# Designing a minibinder against a HEPN domain-containing protein

A tyrosine stands out on a helical face of this HEPN domain-containing protein, with small nonpolar patches and many charged side chains around it. A helical minibinder of 83 residues is modelled against that face. Every structure and binding outcome here is a computed prediction, with no affinity measurement behind it.

Target sequence: MRTRDVDIHKAVDYLKRAEECKNAMYRSCDEREWNASVINAVHCAIAAADAFCIWKLGIRHAGERHEDAVRLFSQTAPEDDSIRKASKHLMELLNIKSESEYGENLMKEKNAILATKHAERLFDFVQNKILK

Starting binder: DDDDEFVRFFRRFMRFRRRLRRRAPRLSKGEILDEAADFLAEEAPFLDNDDLLEDGPFAVRFGLGFSSAEFADFLRRFRRRAA

Structure prediction before any mutation:
């Protein structure tokens, strides 16, 4: 899988990016902009996963395969049961990313609400581990 | 199913959040935490499994922007009502 070395000190910068995406996700929901909400949820999740991979491993995923991105994230804490749930949230959002960017259908309210749930859980997991 | 139950909860939460935000300049932090705890206590019977009972508080935390300390206080207030 393709990865990129990143200074561990940059993990908090990626977490800040994730937080800003999370805030934009809520603003988009307020405006009933479901496509924008999904896109921001996905960006929150990607930035949060990158932050954690940088924090734990000094690298981030740089390839195109969702399975590889989730595998790398799972390798940060392979014996921790909580990483398994967080990895599932990440996979759900990366699958939605493909549909939101290349699919022929607009995202609907249910898509945005469920994406928000997954992004919040992944962000919370990462934030608690990094800022604990 | 569980997804549909969370969607119904989140719709109600977003309505509550909009109403609360209009009143928030006139409310103390303690009053905001009480309002959030009251809301979740009313919604808890409709969150009928452990995953939904976990997801509800997180949606409130992030939708209202609670710090870690505020979230802990919110959970304490919620638990008193649910007991």
């Amino acid at each position: 899988m393709r990865t990129r070395d990143v200074d561990i000190h940059k993990a908090v910068d990626y977490l800040k990016r994730a937080e800003e995406c999370k805030n934009a996700m809520y603003r988009s929901c307020d405006e009933r902009e479901w496509n924008a909400s999904v896109i921001n949820a996905v960006h929150c999740a990607i930035a949060a996963a990158d932050a954690f991979c940088i924090w734990k491993l000094g690298i981030r995923h740089a390839g195109e395969r969702h399975e590889d991105a989730v595998r790398l994230f799972s390798q940060t804490a392979p014996e921790d049961d909580s990483i398994r749930k967080a990895s599932k949230h990440l996979m759900e959002l990366l699958n939605i990313k493909s549909e939101s960017e290349y699919g022929e259908n607009l995202m609907k309210e249910k898509n945005a609400i469920l994406a928000t749930k997954h992004a919040e859980r992944l962000f919370d997991f990462v934030q608690n581990k990094i800022l604990k | 199913d569980d997804d549909d139950e969370f969607v119904r909860f989140f719709r109600r939460f977003m309505r509550f959040r909009r109403r609360l935000r209009r009143r928030a300049p006139r409310l103390s932090k303690g009053e905001i935490l009480d309002e959030a705890a009251d809301f979740l206590a009313e919604e808890a019977p409709f969150l009928d499994n452990d995953d939904l009972l976990e997801d509800g508080p997180f949606a409130v935390r992030f939708g209202l922007g609670f710090s870690s300390a505020e979230f802990a206080d919110f959970l304490r207030r919620f638990r008193r009502r649910a007991a």

At the start, the binder's first helix lays Phe6, Val7, Phe10 and Met14 along a strip of the target that includes Tyr26, Cys29, Ile113 and Thr116. Its third helix sets Phe58 and Phe62 around the target's Glu120, Arg121 and Asp124. Each round mutates the template, meaning the best design so far, and is judged against it.

## Round 1: p.Phe58Val and p.Ala59Ser

Do these mutations leave binding intact? Yes, and they are predicted to improve it greatly.

In the third helix, Val58 keeps the phenylalanine's contacts with target Arg121 and Asp124 and adds Glu120. Ala59 only grazes target Tyr26 and Glu120, whereas Ser59 hydrogen-bonds to Glu120 and makes a backbone-mediated bond with Tyr26. A compact side chain beside a hydroxyl plausibly suits this polar surface, though the credit cannot be divided. Both enter the template.

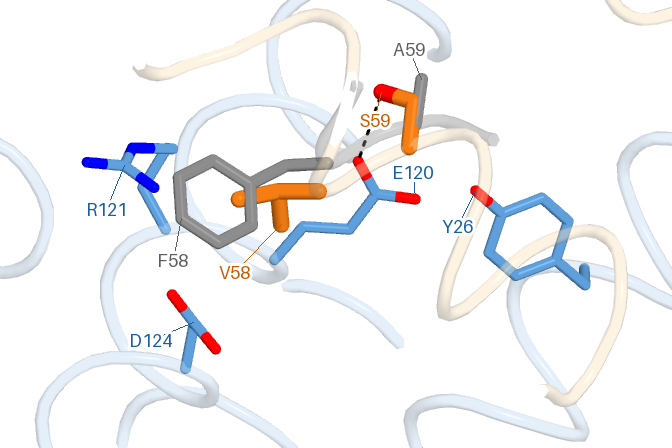
p.Phe58Val and p.Ala59Ser, with old side chains in gray, new ones in orange, and target Tyr26, Glu120, Arg121 and Asp124 in blue. These views use one predicted model apiece and draw its polar contacts as dashes; a bond that most other predictions lack is treated as absent in the text.

## Round 2: p.Pro25Gly and p.Phe62Gln

If these were the only differences from the template, would binding remain the same? No, it is predicted to increase.

Phe62, in the third helix, rests against target Lys22, Glu120, Phe123 and Asp124. Gln62 keeps those neighbors, reaches Tyr26, and hydrogen-bonds to Lys22, Asp124 and Gln127. An amide can donate and accept hydrogen bonds, which probably helps among these polar groups. Binder residue 25 stays off the target, but an indirect contribution remains possible. Both mutations carry forward.

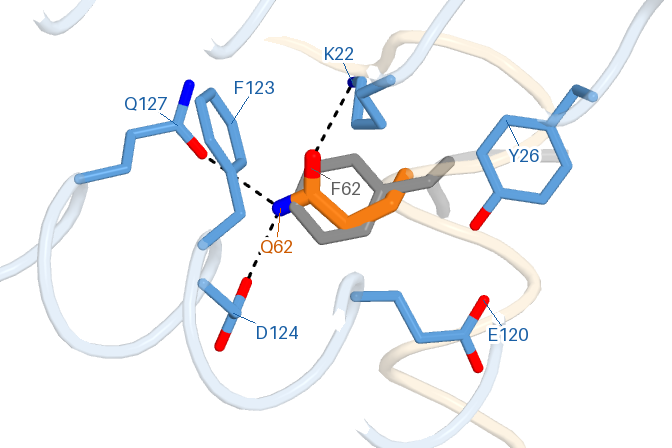
p.Phe62Gln beside target Lys22, Tyr26, Glu120, Phe123, Asp124 and Gln127.

## Round 3: p.Phe6Tyr and p.Phe10Tyr

Does binding rise after these mutations? No, predicted binding falls sharply.

Each adds a hydroxyl to a ring on the first helix. Tyr6 retains target Ile113 and Lys117 and gains a hydrogen bond to Glu120. Tyr10 keeps Ile113 but trades Tyr26 and Thr116 for Cys29, and the binder's salt bridges to target Arg121 disappear. The hydroxyls may push the rings out of a close fit, though neither is tested alone. The template is unchanged.

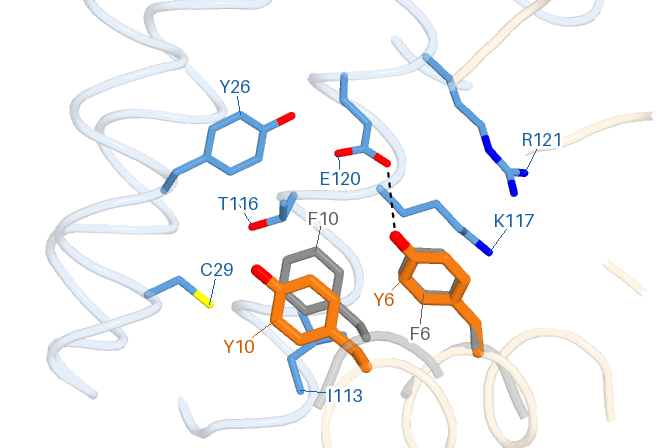
p.Phe6Tyr and p.Phe10Tyr with target Tyr26, Cys29, Ile113, Thr116, Lys117 and Glu120.

## Round 4: p.Val7Trp

How does this mutation change binding to the target? It severely erodes predicted binding.

Val7 nestles against target Lys110 and Ile113 from the first helix. With tryptophan there, the binder has no reliable placement, so no new contacts can be described. The large indole probably needs more room than this spot offers. Valine stays.

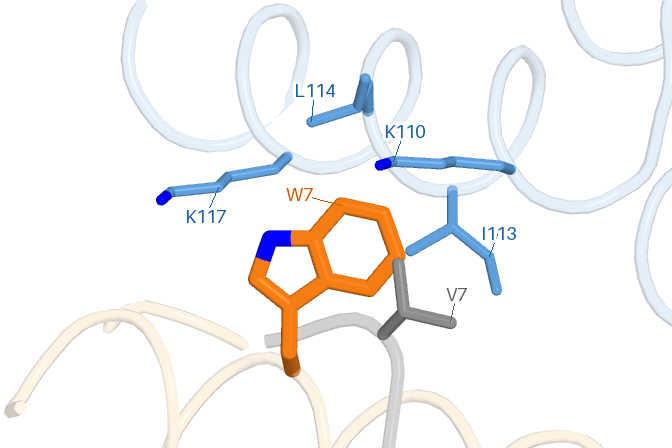
p.Val7Trp near target Lys110, Ile113, Leu114 and Lys117.

## Round 5: p.Gly56Ala

Does this variant send binding up, down or nowhere? Up, according to the prediction.

Neither residue makes a lasting contact with the target, and binder Gln62 even loses touch with target Glu120, so the contacts do not explain the gain. Alanine favors a helix more than glycine does and may steady the third helix. Ala56 joins the template.

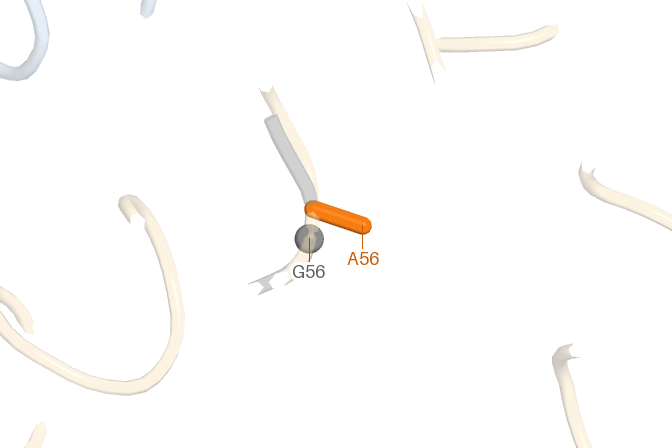
p.Gly56Ala, with no target residue close enough to be drawn.

## Round 6: p.Phe10Thr

Does the binder hold the target better with this mutation? No, it is predicted to bind worse.

Phe10 spans target Tyr26, Ile113 and Thr116, while threonine reaches only Ile113. As the sole mutation, it isolates the effect of this position: a short, partly polar side chain apparently cannot cover the surface that the ring does. The template keeps Phe10.

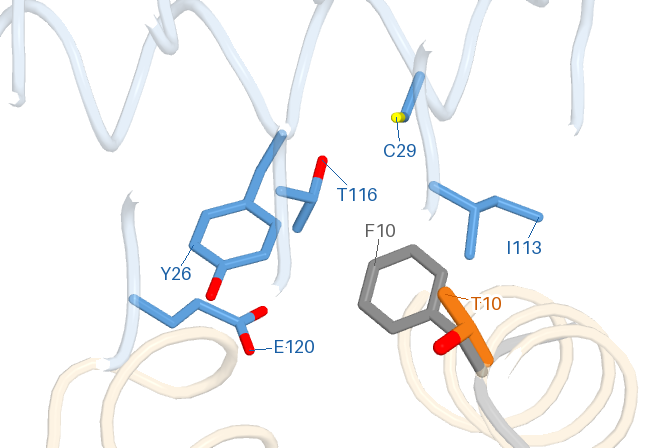
p.Phe10Thr with target Tyr26, Cys29, Ile113, Thr116 and Glu120.

## Round 7: p.Met14His and p.Ser59Arg

Do these mutations leave binding intact? No, they badly impair it in the prediction.

In the template, Met14 lies against target Cys29 and Asp30, and Ser59 hydrogen-bonds to Glu120. The variant yields no trustworthy complex. Arginine may be too long for the serine's place, or histidine a poor substitute for flexible, nonpolar methionine. Neither is kept.

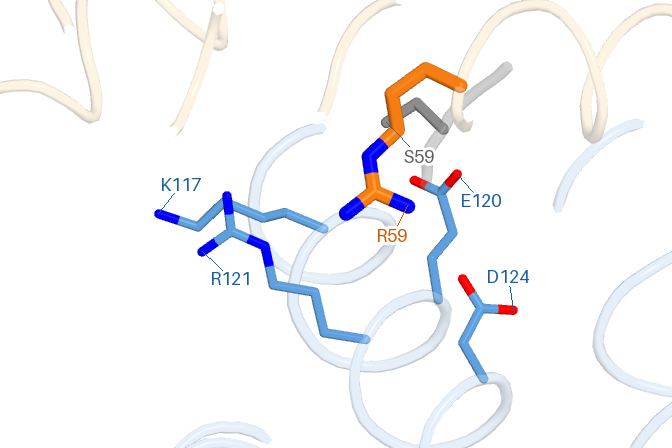
p.Ser59Arg near target Lys117, Glu120, Arg121 and Asp124.

## Round 8: p.Phe71Tyr

With this as the only difference from the template, would binding remain the same? Yes, it is expected to stay about the same.

Residue 71 sits in the binder's fourth helix and does not engage the target with either ring, so the added hydroxyl presumably has little to act on. The mutation is set aside.

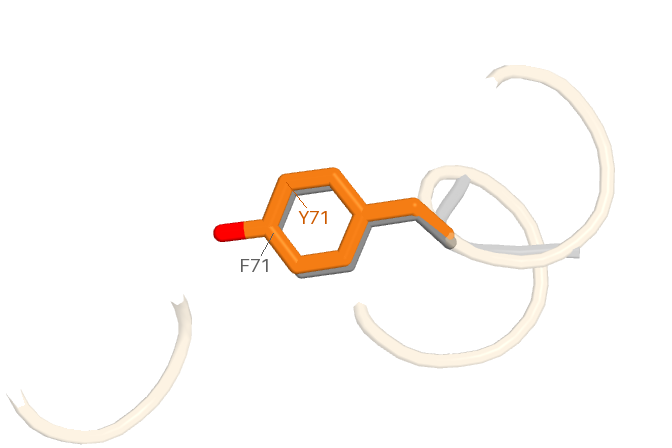
p.Phe71Tyr, with no target residue near enough to appear.

## Round 9: p.Glu42Ala

Does binding rise after this mutation? No, predicted binding stays roughly flat.

Glu42, in the binder's second helix, has no stable target partner, and alanine finds none. Its charge seems to matter little to the interface. The template stands.

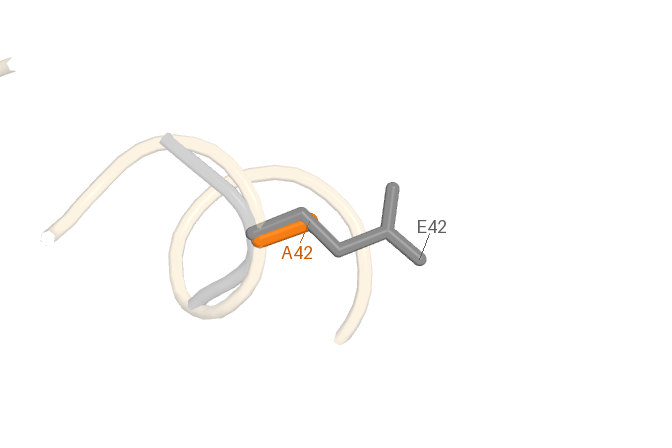
p.Glu42Ala, with no target residue within drawing range.

## Round 10: p.Phe10Thr and p.Arg80Glu

How does this pair change binding? It weakens modelled binding.

Thr10 again keeps target Ile113 while losing Tyr26 and Thr116. The charge reversal at residue 80, in the fourth helix, is outside the interface. The outcome resembles that of p.Phe10Thr alone, so the missing ring is the likely cause. Neither mutation carries forward.

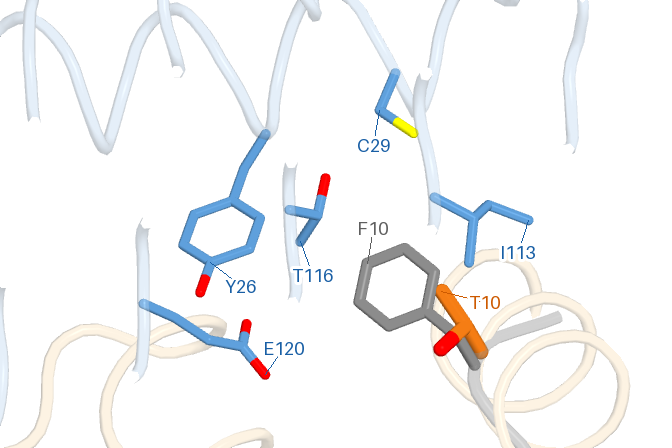
p.Phe10Thr facing target Tyr26, Cys29, Ile113, Thr116 and Glu120.

## Round 11: p.Asp1Ser and p.Phe10Thr

Is binding up, down or flat in this variant? Far down, as computed.

Residue 1, at the binder's tip, holds no target contact before or after. Thr10 gives up target Tyr26 and Thr116, and binder Asp3 loses its salt bridge to target Lys117. Both losses also occur with p.Phe10Thr alone, so they do not explain the steeper drop. The template remains.

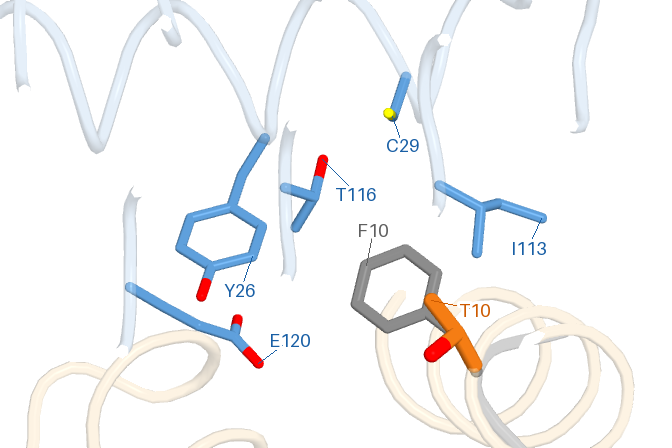
p.Phe10Thr among target Tyr26, Cys29, Ile113, Thr116 and Glu120.

## Round 12: p.Phe10Thr and p.Ala44Tyr

Does the binder do better with these mutations? No, it is predicted to bind far worse.

Thr10 once more touches only target Ile113, and residue 44, in the second helix, stays clear of the target. A bulky tyrosine might disturb the binder's own fold, but the contacts leave the extra loss unexplained. Both are discarded.

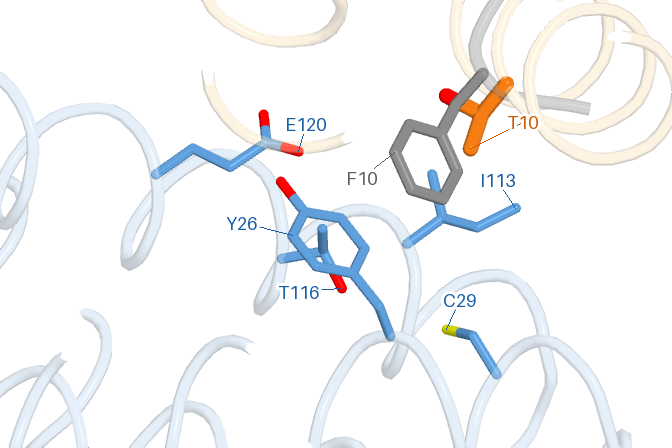
p.Phe10Thr shown against target Tyr26, Cys29, Ile113, Thr116 and Glu120.

## Round 13: p.Asp4Ala and p.Arg17Glu

Does this pair leave binding intact? No, it is expected to impair binding.

Both lie on the first helix. Ala4 forfeits the aspartate's salt bridge to target Lys110. Arg17 leans on target Tyr26, whereas Glu17 loses that contact and puts a negative charge near target Asp30. Binder Gly63 also loses its backbone hydrogen bond with Tyr26. Repulsion is a plausible cause, although the lost bridge may contribute. The template is retained.

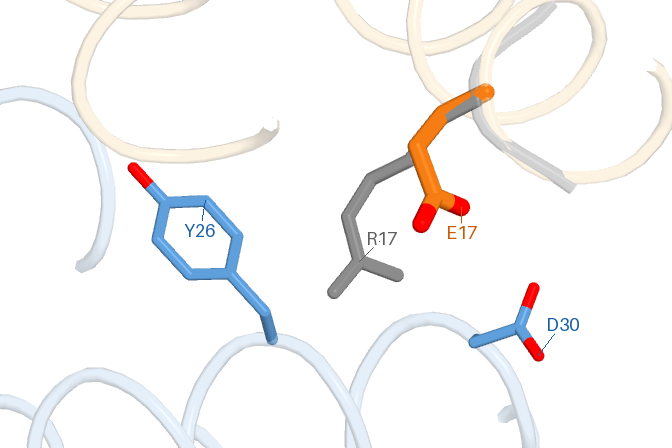
p.Arg17Glu beside target Tyr26 and Asp30.

## Round 14: p.Asp3Trp and p.Arg11Glu

If only these residues differed from the template, would binding remain the same? No, it is predicted to decrease steeply.

In the template's first helix, Asp3 touches target Leu114 and pairs with Lys117, while Arg11 pairs with target Glu109. The variant cannot be placed with confidence. Glu11 would face a like charge, and Trp3 would put bulk where an acid meets a lysine. Either could be responsible, and neither is adopted.

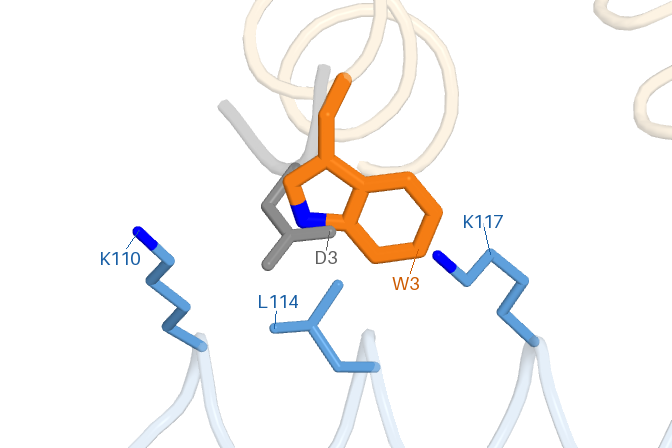
p.Asp3Trp, laid onto the earlier design's pose, near target Lys110, Leu114 and Lys117.

## Round 15: p.Asp3Glu and p.Arg11Asn

Does binding rise after these mutations? No, it stays about level in the prediction.

Glu3 keeps target Leu114 and moves its salt bridge from Lys117 to Lys110. Asn11 gives up the bridge to target Glu109 and only brushes that residue and Ile113. This suggests that either lysine can serve the acid and that the arginine's bridge is dispensable. The template does not change.

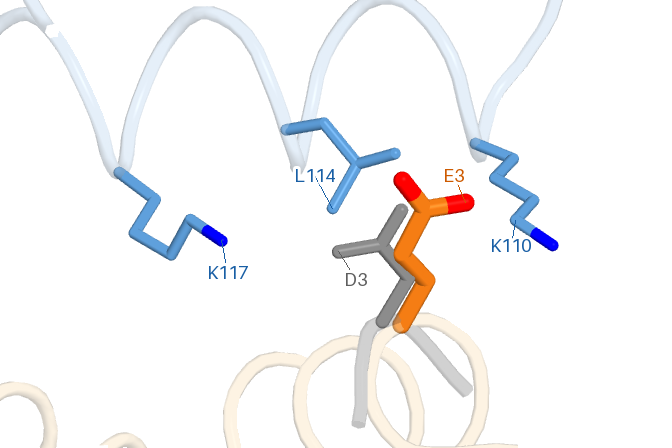
p.Asp3Glu with target Lys110, Leu114 and Lys117.

## Round 16: p.Asp4Pro and p.Gln62Tyr

How do these mutations change binding? They leave predicted binding about as it is.

Pro4 drops the salt bridge to target Lys110. Tyr62 keeps the glutamine's contacts with target Lys22, Tyr26 and Phe123 and its hydrogen bond to Asp124, but loses those to Lys22 and Gln127. Binder Asp1 gains contacts with target Leu114 and His118 while nearing the like charge of Glu92. Position 62 seems to accept another hydrogen-bonding side chain, though gains and losses may cancel. The template keeps Asp4 and Gln62.

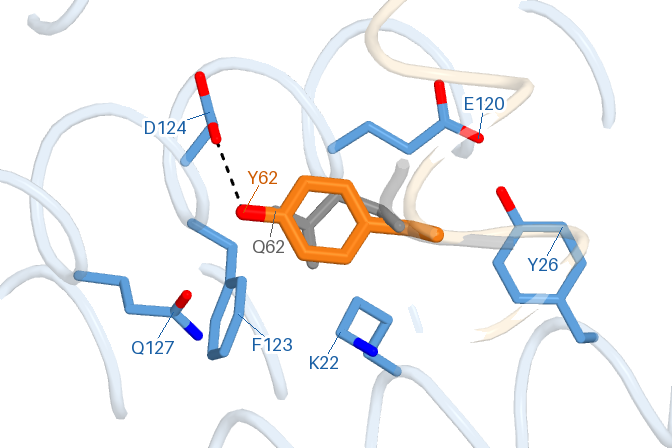
p.Gln62Tyr with target Lys22, Tyr26, Glu120, Phe123, Asp124 and Gln127.

## Round 17: p.Phe10Val and p.Val58Tyr

Does this variant take binding up, down or nowhere? Predicted binding goes a long way down.

Val10, like threonine, reaches target Ile113 but not Tyr26 or Thr116, suggesting that nonpolar character alone is insufficient. Tyr58 touches target Arg121 and Asp124 but misses Glu120, as the starting phenylalanine does. Both may contribute to the loss, and neither is kept.

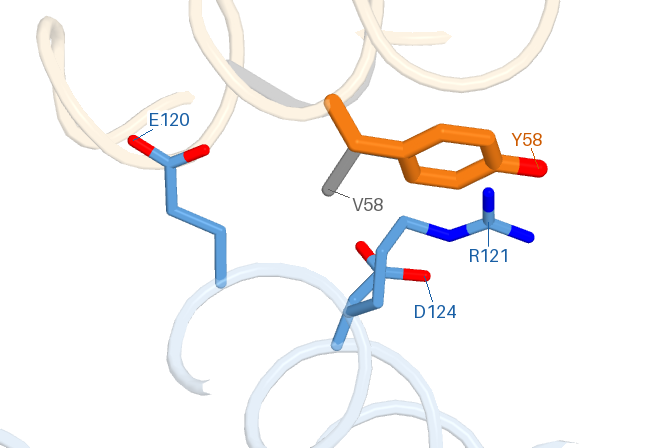
p.Val58Tyr beside target Glu120, Arg121 and Asp124.

## Round 18: p.Arg11Ala and p.Arg18Gln

Does the binder hold the target better with this pair? No, about the same, as modelled.

In the first helix, Arg11 bridges to target Glu109 and Arg18 to target Asp30. Neither replacement keeps a target contact. Such salt bridges may add little because water competes for the charges. The template stands.

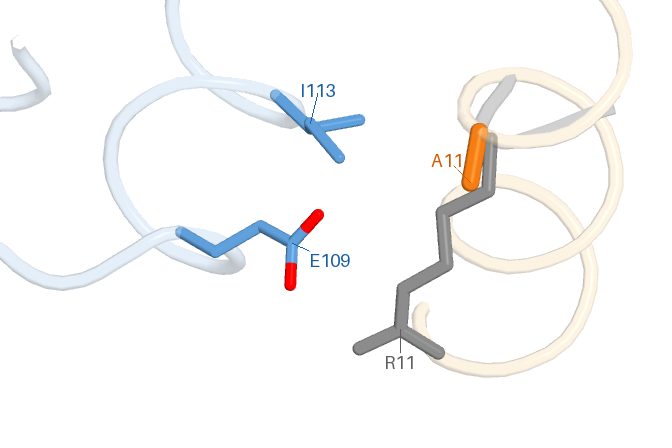
p.Arg11Ala near target Glu109 and Ile113.

## What this target wants from a binder

The best design is the template from round 5, carrying p.Pro25Gly, p.Gly56Ala, p.Phe58Val, p.Ala59Ser and p.Phe62Gln. It is predicted to bind far better than the start, with a confidently modelled interface.

Final binder: DDDDEFVRFFRRFMRFRRRLRRRAGRLSKGEILDEAADFLAEEAPFLDNDDLLEDAPVSVRQGLGFSSAEFADFLRRFRRRAA

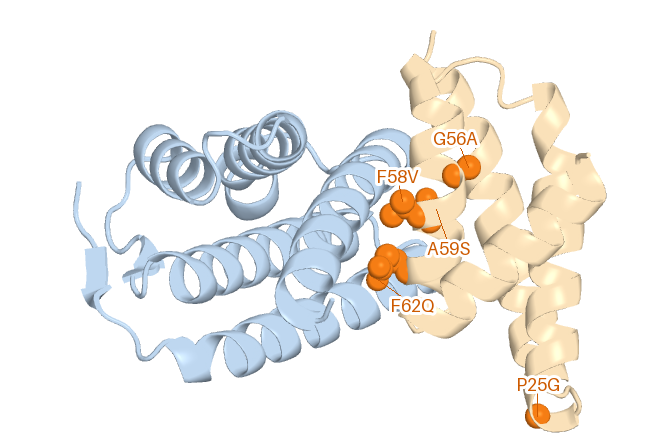
The whole final complex, with the target in pale blue, the binder in pale orange, and side chains that differ from the start as orange spheres.

On the binder's first helix, the predictions favor phenylalanine at position 10, spanning target Tyr26, Ile113 and Thr116. Every variant that replaces it fares worse. They also favor keeping its nonpolar neighbors Phe6, Val7 and Met14, although only Val7 is tested alone.

On the third helix, they favor compact Val58 and Ser59 at target Glu120, helix-forming alanine at 56, and a side chain at 62 that hydrogen-bonds to target Asp124 while lying against Lys22, Tyr26 and Phe123. Glutamine does this, and tyrosine appears comparable. The evidence for 58, 59 and 62 comes from paired mutations.

The salt bridges from binder positions 4, 11 and 18 appear expendable, and either acid serves at 3. The predictions argue against tryptophan at 7 and, less certainly, against bulky residues at 3, 58 or 59 and acids at 11 or 17, where they would face the target's Glu109 and Asp30.